Target, bacterial NADH-quinone oxidoreductase subunit C: MTIALSGRKIAGKLQEQFPGSIVQSDESSLLVKSEHLLAIATFLKTTPGFDFDYLTSVTAVDYRDYFELVYHLISIEHNHSLVLKVRCHDRENPTVPSVVGVWRGADFQEREIYDLMGIKFEGHPNLKRIVLWEGFQGHPLRKEYKGIYK

Starting minibinder: NKKREEIYNRAIEIKNKIQDGSPKEKEEGAQEAVEHLRKYDPKAAEELRKKVEAGDPGYLEFFHKAIFRVIKKQ

Predicted complex (target, then binder):
């Protein structure tokens, strides 16, 4: 059974390394500022004792006031996990840093989110639609999307 | 194309019910998502059912990805 690490305890360690980067934390998850995401992701992957080498999933949720991205991280070697979150408040041009340079497994998942939600991933090498068909208009998982025009 | 529209339109109806509905309607919408997917991909529908049961907040995204893969095959 994978041991879920406390977001609050991890936040304490990150606060020392990246002052001002933590938005909120609790026992189940850690919310960081999106401008610190890439640096934090790199730290979590490469720091001895953490070694989060596997991204099991990244998902996006539309909460109307913002989009929230949820990264499910695992250290295979240490058998522990962490839930890392960022928020994006710009609904017109939502953008967060790509983590594909940290976890190759993010590649297609970021493209899926881009396709369904319209969130752009800065630095992604090939950010194109992957789920929806050619010519599809809009991003159907956004709350304001009610149906295709036909 | 008419078949693709039917599959897609039903998926969007279900999404709107889940996103806009009461707690009861959200629960009903989740079951409708599983039933709709089961018509086309029973293995994916069973995985979706497990995600719904576990309270996985990513289940709606999973449902849409699975449905759009079905649509691409039509």
């Amino acid at each position: 059974m994978t041991i879920a690490l406390s977001g609050r305890k991890i936040a304490g360690k990150l606060q020392e390394q990246f002052p001002g980067s933590i938005v909120q934390s609790d026992e189940s998850s850690l919310l960081v500022k999106s401008e610190h995401l890439l640096a934090i992701a790199t730290f979590l992957k490469t720091t001895p004792g953490f070694d989060f080498d596997y991204l099991t999933s990244v998902t996006a949720v539309d909460y109307r006031d913002y989009f929230e991205l949820v990264y499910h991280l695992i250290s295979i070697e240490h058998n522990h996990s962490l839930v890392l979150k960022v928020r994006c408040h710009d609904r017109e041009n939502p953008t967060v840093p790509s983590v594909v340079g940290v976890w190759r497994g993010a590649d297609f998942q970021e493209r899926e989110i881009y396709d369904l939600m319209g969130i752009k991933f800065e630095g992604h090498p090939n950010l194109k639609r992957i789920v929806l068909w050619e010519g599809f208009q809009g991003h159907p998982l956004r709350k304001e999307y009610k149906g295709i025009y036909k | 194309n008419k078949k693709r529209e039917e599959i897609y339109n039903r998926a969007i109806e279900i999404k709107n019910k889940i996103q806009d509905g009461s707690p009861k309607e959200k629960e009903e919408g989740a079951q409708e998502a599983v039933e709709h997917l089961r018509k086309y991909d029973p293995k994916a529908a069973e995985e979706l059912r497990k995600k719904v049961e576990a309270g996985d907040p990513g289940y709606l995204e999973f449902f849409h990805k699975a449905i759009f893969r079905v649509i691409k095959k039509q």

All structures and binding effects here are model predictions, not experimental findings.

## Trial 1

Problem: How does K15D stack up against the starting design on predicted binding?

Solution: Behind it. The mutation reverses a charge in binder helix 1, but neither version docks reliably, so contacts offer no explanation. The starting design remains the current lead.

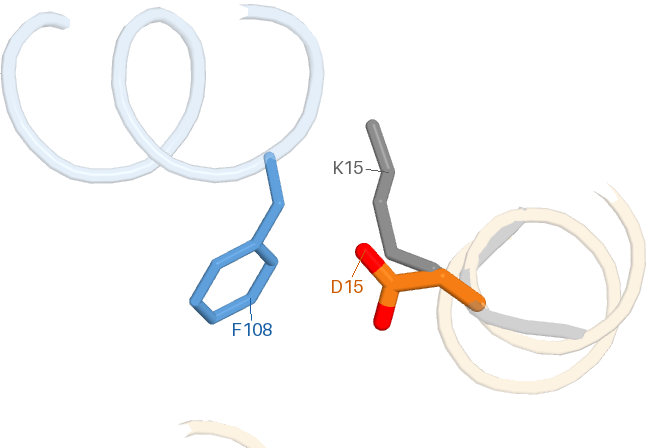
K15D near target Phe108, with the old binder laid onto the new pose (old side chain gray, new orange, target blue). Here and below, any dashes link polar atoms that lie close in one sampled model; the text counts only contacts that most of the models share.

## Trial 2

Problem: Does I71V qualify as a predicted improvement?

Solution: It doesn't; modelled binding is flat. Trimming one carbon from this helix 4 side chain leaves the binder's placement uncertain.

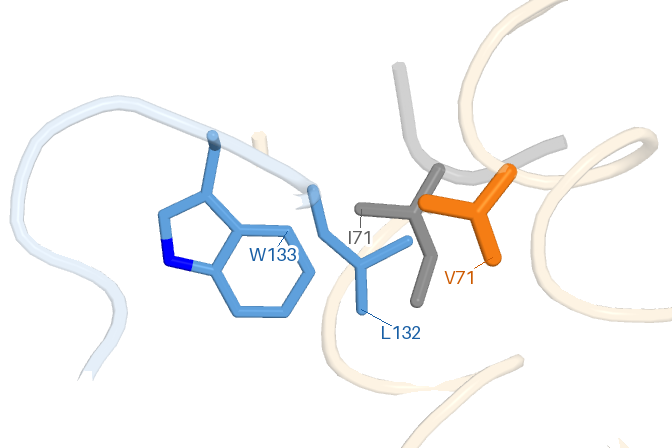
I71V with target Leu132 and Trp133.

## Trial 3

Problem: Is Y8W+N16Y bad news for binding?

Solution: Yes, predicted binding suffers. Extra aromatic bulk on helix 1 produces no dependable interface.

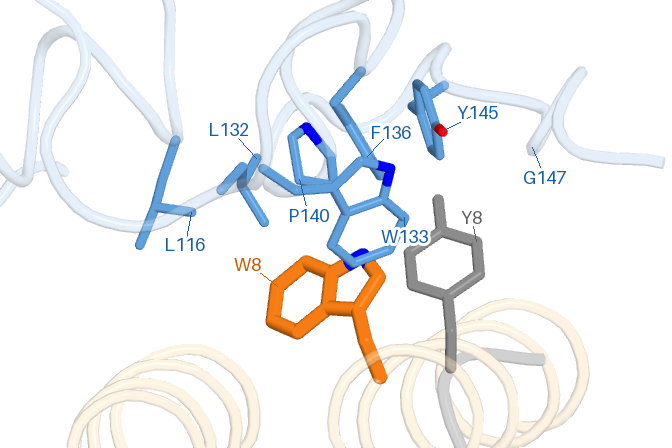
Y8W with target residues including Trp133, Phe136 and Tyr145.

## Trial 4

Problem: If N16R+H64K is made, does binding suffer?

Solution: Yes, it is expected to. With positive charges added to helices 1 and 4, the docking stays unresolved.

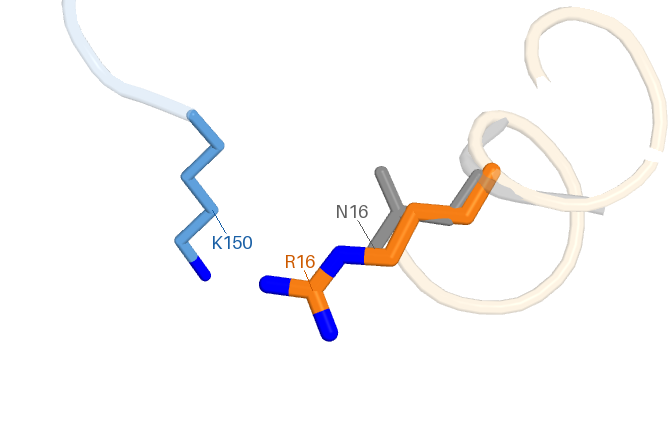
N16R near target Lys150, with the old binder laid onto the new pose.

## Trial 5

Problem: Does R4Y+K65Y show enhanced affinity?

Solution: No, predicted affinity is diminished. Tyrosines replace positive residues on helices 1 and 4, again without a trustworthy placement.

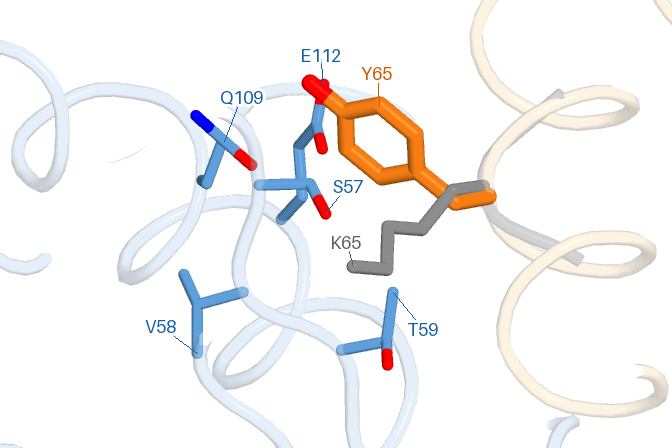
K65Y near target Val58, Thr59 and Glu112, with the old binder laid onto the new pose.

## Trial 6

Problem: How does I12Q+F68N compare with the current lead?

Solution: It falls behind in modelled binding. Two hydrophobic side chains become polar amides, possibly removing useful packing surface, though no reliable complex confirms this.

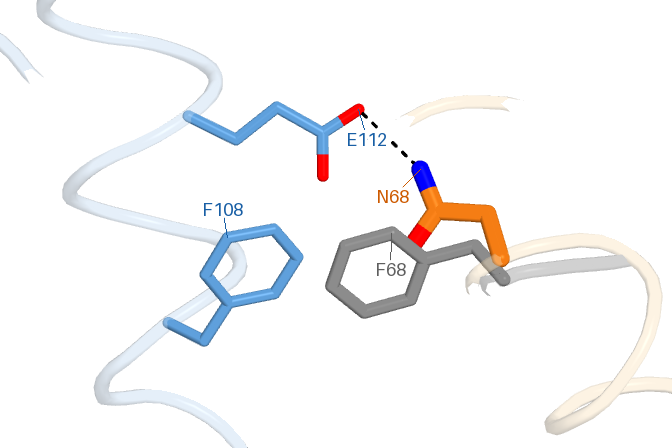
F68N near target Phe108 and Glu112, with the old binder laid onto the new pose.

## Trial 7

Problem: Does G58Q+F68Y count as an improvement?

Solution: It doesn't; predicted binding goes down. Both mutations add polar groups to helix 4, and the binder's position remains unclear.

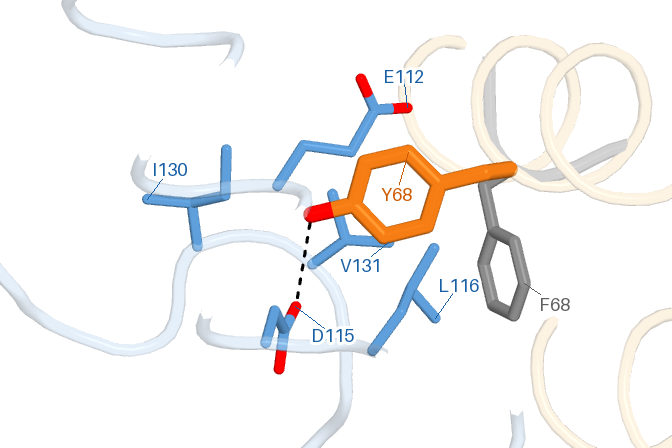
F68Y near target Leu116, Ile130 and Val131, with the old binder laid onto the new pose.

## Trial 8

Problem: Is E5D+N16S bad news for binding?

Solution: Yes, computed binding weakens. Two polar helix 1 residues get shorter, with no credible contacts to explain the decline.

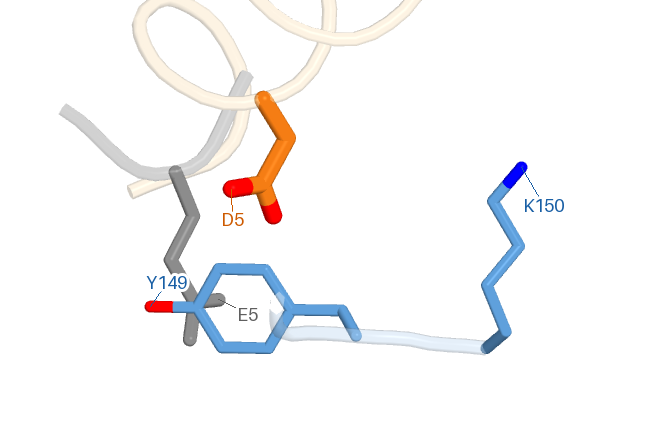
E5D with target Tyr149 and Lys150.

## Trial 9

Problem: Would binding suffer with E5K+H64F?

Solution: No, predicted binding improves greatly, and the binder now docks convincingly. On helix 1, Lys5 rests against target Tyr149 and hydrogen-bonds to the backbone of target Lys150. On helix 4, Phe64 meets target Leu116, Pro140 and Leu141, a nonpolar patch that plausibly suits it better than histidine. Neither mutation is tested alone, so the credit belongs to the pair. This becomes the current lead.

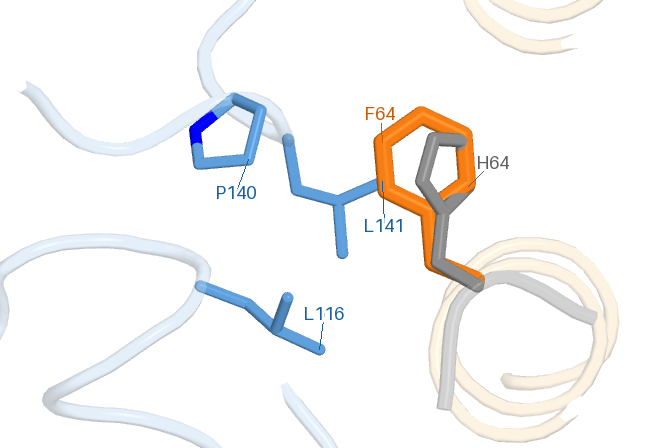
H64F with target Leu116, Pro140 and Leu141.

## Trial 10

Problem: Does Y8L+N16D enhance affinity over the current lead?

Solution: No, predicted affinity is sharply diminished. Binder Tyr8 lies against target Phe136 and Tyr149 and hydrogen-bonds to Tyr145. Leucine keeps Phe136 and reaches Ile148, but loses both tyrosines. Binder position 16 only grazes the target either way, while binder Asn9 gives up its contacts with target Tyr149. Helix 1 may sit less well, though either mutation could be responsible.

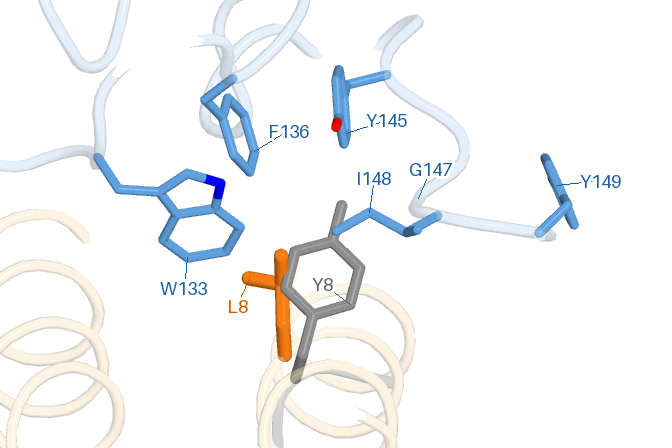
Y8L with target residues including Phe136, Tyr145, Ile148 and Tyr149.

## Trial 11

Problem: How does K65R stack up against the current lead?

Solution: Behind it in predicted binding. Arginine retains this helix 4 lysine's packing and salt bridge with target Glu112, and adds a hydrogen bond to the target's Val58 backbone. The contacts do not explain the loss.

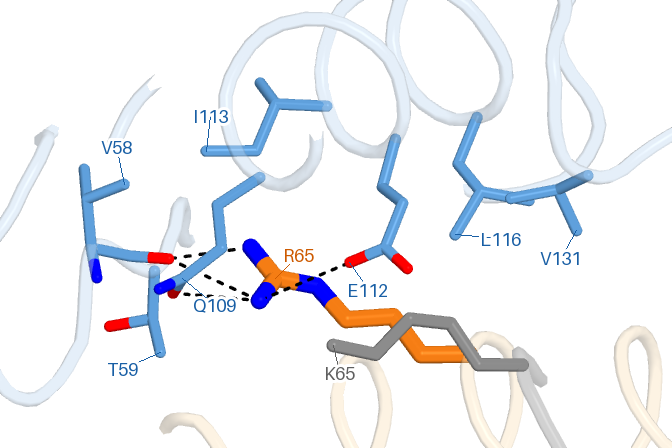
K65R with target residues including Val58 and Glu112.

## Trial 12

Problem: Does L60W+E61D qualify as an improvement?

Solution: It doesn't; predicted binding drops steeply. In the current lead, both helix 4 residues touch target Leu141, and binder Glu61 also contacts target Thr59 and the Ala60 backbone. The variant no longer docks reliably. Tryptophan may be too bulky, or aspartate too short while still negative near target Glu112.

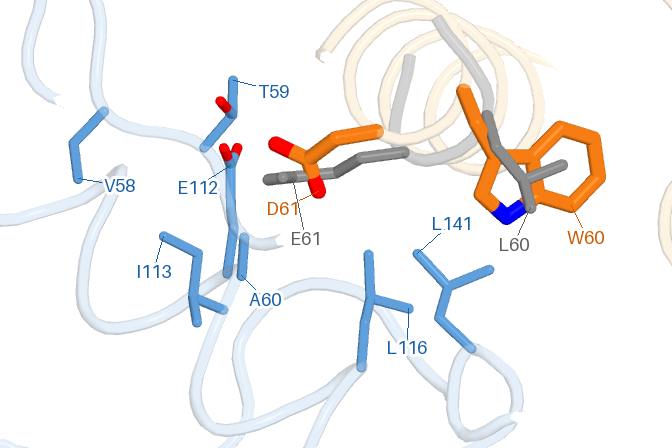
L60W+E61D with target residues including Thr59, Ala60, Glu112 and Leu141.

## Trial 13

Problem: Is K26A bad news for binding?

Solution: No, the prediction is neutral. Neither side chain at this helix 2 position makes lasting contact with the target, which probably explains the tolerance.

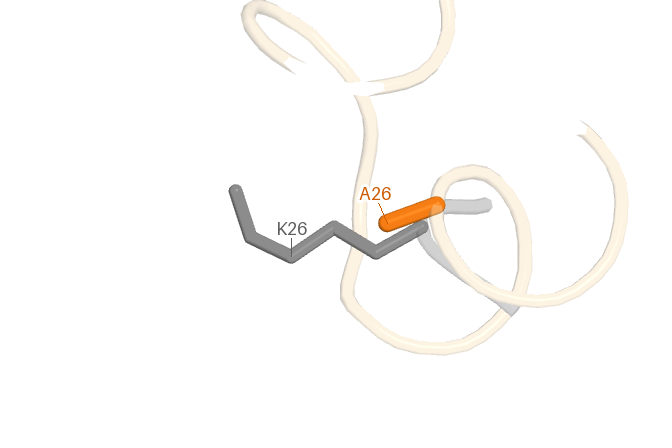
K26A, with no target residue close enough to draw.

## Trial 14

Problem: If F68M is made, does binding suffer?

Solution: No, modelled binding improves, making this the current lead. Like phenylalanine, methionine at this helix 4 position covers target Val131, Leu132 and Trp133. Binder Lys65 additionally reaches target Leu116. A flexible hydrophobic chain may fit better among the present neighbours, although its own partners are unchanged.

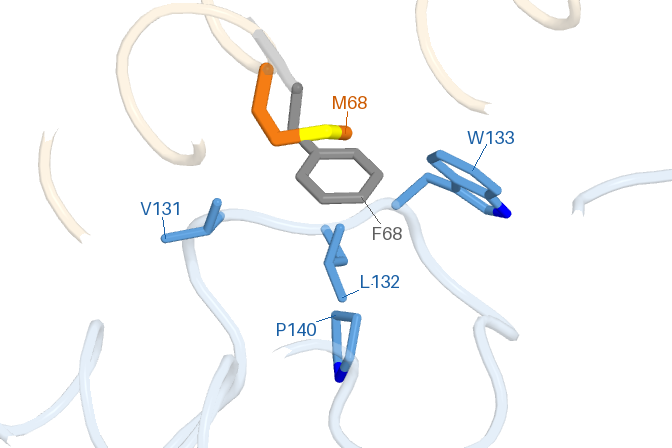
F68M with target Val131, Leu132, Trp133 and Pro140.

## Trial 15

Problem: Does P57M show enhanced affinity?

Solution: No, predicted affinity is comparable. In the binder loop before helix 4, proline and methionine both merely brush target Val61 and Tyr63. The current lead stays.

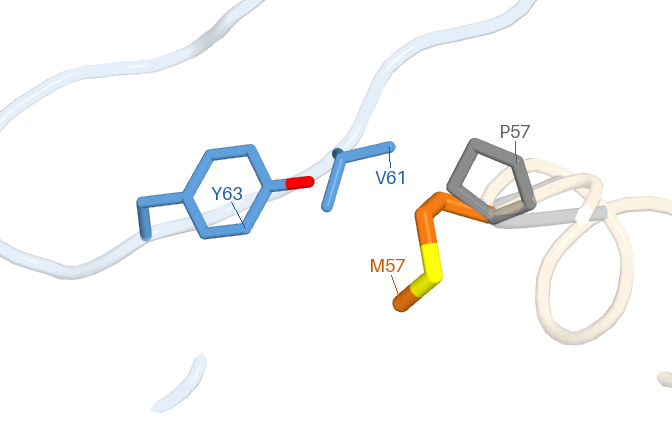
P57M with target Val61 and Tyr63.

## Trial 16

Problem: How does E61M compare with the current lead?

Solution: It comes out ahead in predicted binding and is carried forward. Binder Glu61 hydrogen-bonds to the target's Ala60 backbone, but holds a negative charge close to target Glu112. Methionine instead nestles against target Ala60, Ile113, Met117 and Leu141. Relieving repulsion and filling a hydrophobic site apparently outweigh the lost hydrogen bond, even as binder Lys65 leaves target Leu116 and binder Met68 leaves target Trp133.

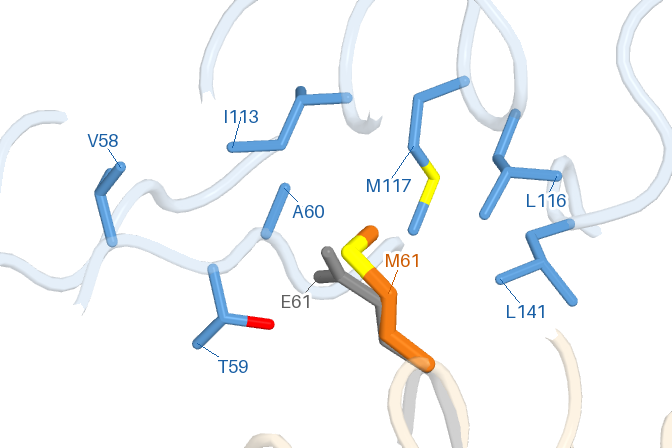
E61M with target residues including Ala60, Ile113, Met117 and Leu141.

## Trial 17

Problem: Does K15V+P57Y count as an improvement?

Solution: It doesn't; predicted binding goes down. Binder Lys15 hydrogen-bonds to the backbone of target Pro140, Arg142 and Tyr145, whereas valine keeps only the packing against Leu141. Binder Tyr57 lies against target Val61, Val70 and Lys85, hydrogen-bonding to the last. Losing the lysine's grip on the target loop is a likely cost, but the mutations are not separated.

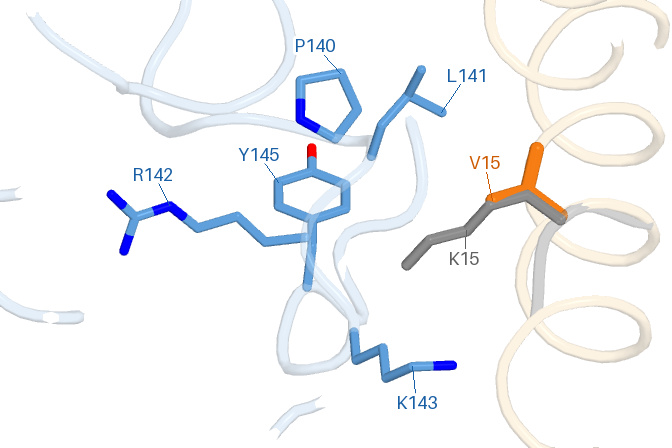
K15V with target residues including Pro140, Leu141, Arg142 and Tyr145.

## Trial 18

Problem: Is Y8Q bad news for binding?

Solution: No, modelled binding holds steady, and the current lead stays. Glutamine keeps tyrosine's contacts with target Trp133 and Tyr149, but loses Phe136 and the hydrogen bond to Tyr145. Binder Met68 and Ile71 now touch target Trp133, perhaps compensating. That hydrogen bond thus seems dispensable here, making it a doubtful sole explanation for Y8L+N16D.

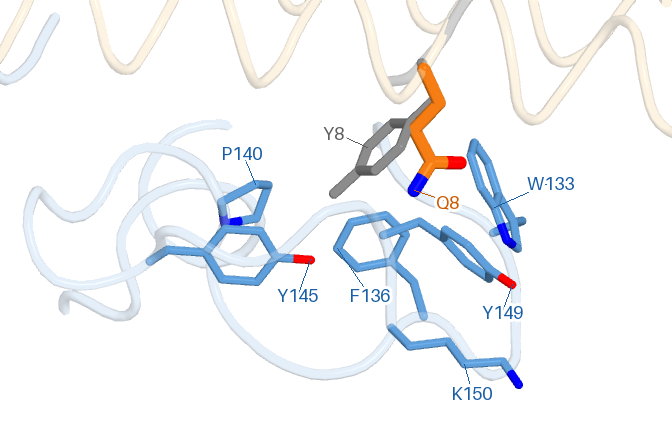
Y8Q with target residues including Trp133, Phe136, Tyr145 and Tyr149.

## Trial 19

Problem: Would binding suffer with F64L+M68F?

Solution: No, predicted binding improves, and both mutations are kept. Binder Leu64 holds on to target Leu141 but gives up Leu116 and Pro140. The restored binder Phe68, one helical turn away, takes over those two while retaining target Val131 and Leu132. Binder Met61 gains target Thr59, Glu112 and Leu116 and loses Met117. The smaller leucine may make room for the ring, which would explain why the preference at position 68 shifts.

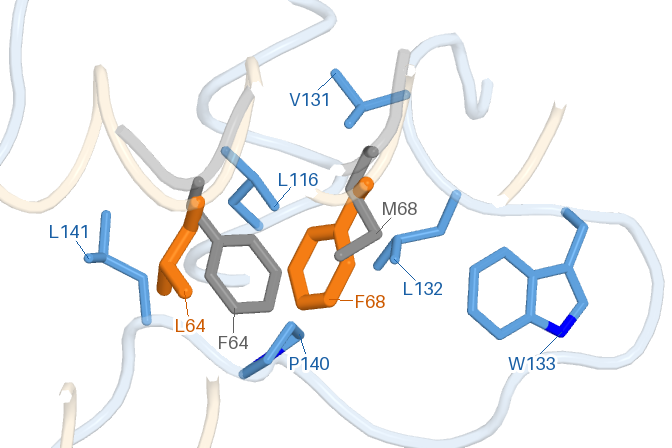
F64L+M68F with target residues including Leu116, Val131, Pro140 and Leu141.

## What the target favors

The best design carries E5K+E61M+H64L relative to the start and is predicted to bind far better, with a confidently modelled interface.

Final sequence: NKKRKEIYNRAIEIKNKIQDGSPKEKEEGAQEAVEHLRKYDPKAAEELRKKVEAGDPGYLMFFLKAIFRVIKKQ

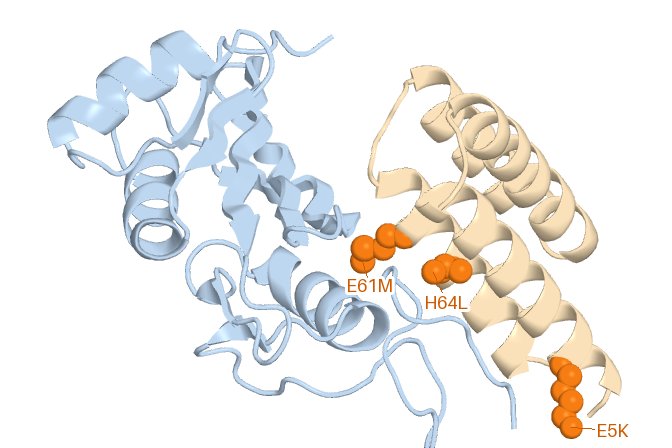
The final complex, with the target pale blue, the binder pale orange and side chains that differ from the start as orange spheres.

The predictions favor a hydrophobic face on binder helix 4. Leu60 and Leu64 meet target Leu141, and Met61 reaches target Ile113 and Leu116. Phe68 covers target Leu116, Val131, Leu132 and Pro140, while Ile71 meets target Trp133. Positions 64 and 68 are best chosen together, with one aromatic ring faring better than two. Alongside them, binder Lys65 and Arg69 form salt bridges with target Glu112.

Binder helix 1 follows the target's final loop. Lys5, Tyr8 and Ile12 lie against target Tyr145 or Tyr149, and glutamine is tolerated at position 8. Binder Lys15 and Gln19 hydrogen-bond to the loop's backbone, while binder Asp20 pairs with target Arg64 and Lys146.

The predictions argue against an acidic residue at binder position 61, arginine at 65, and the pairs L60W+E61D, Y8L+N16D and K15V+P57Y. The single mutations tried at binder positions 26 and 57, outside the core of the interface, make little predicted difference.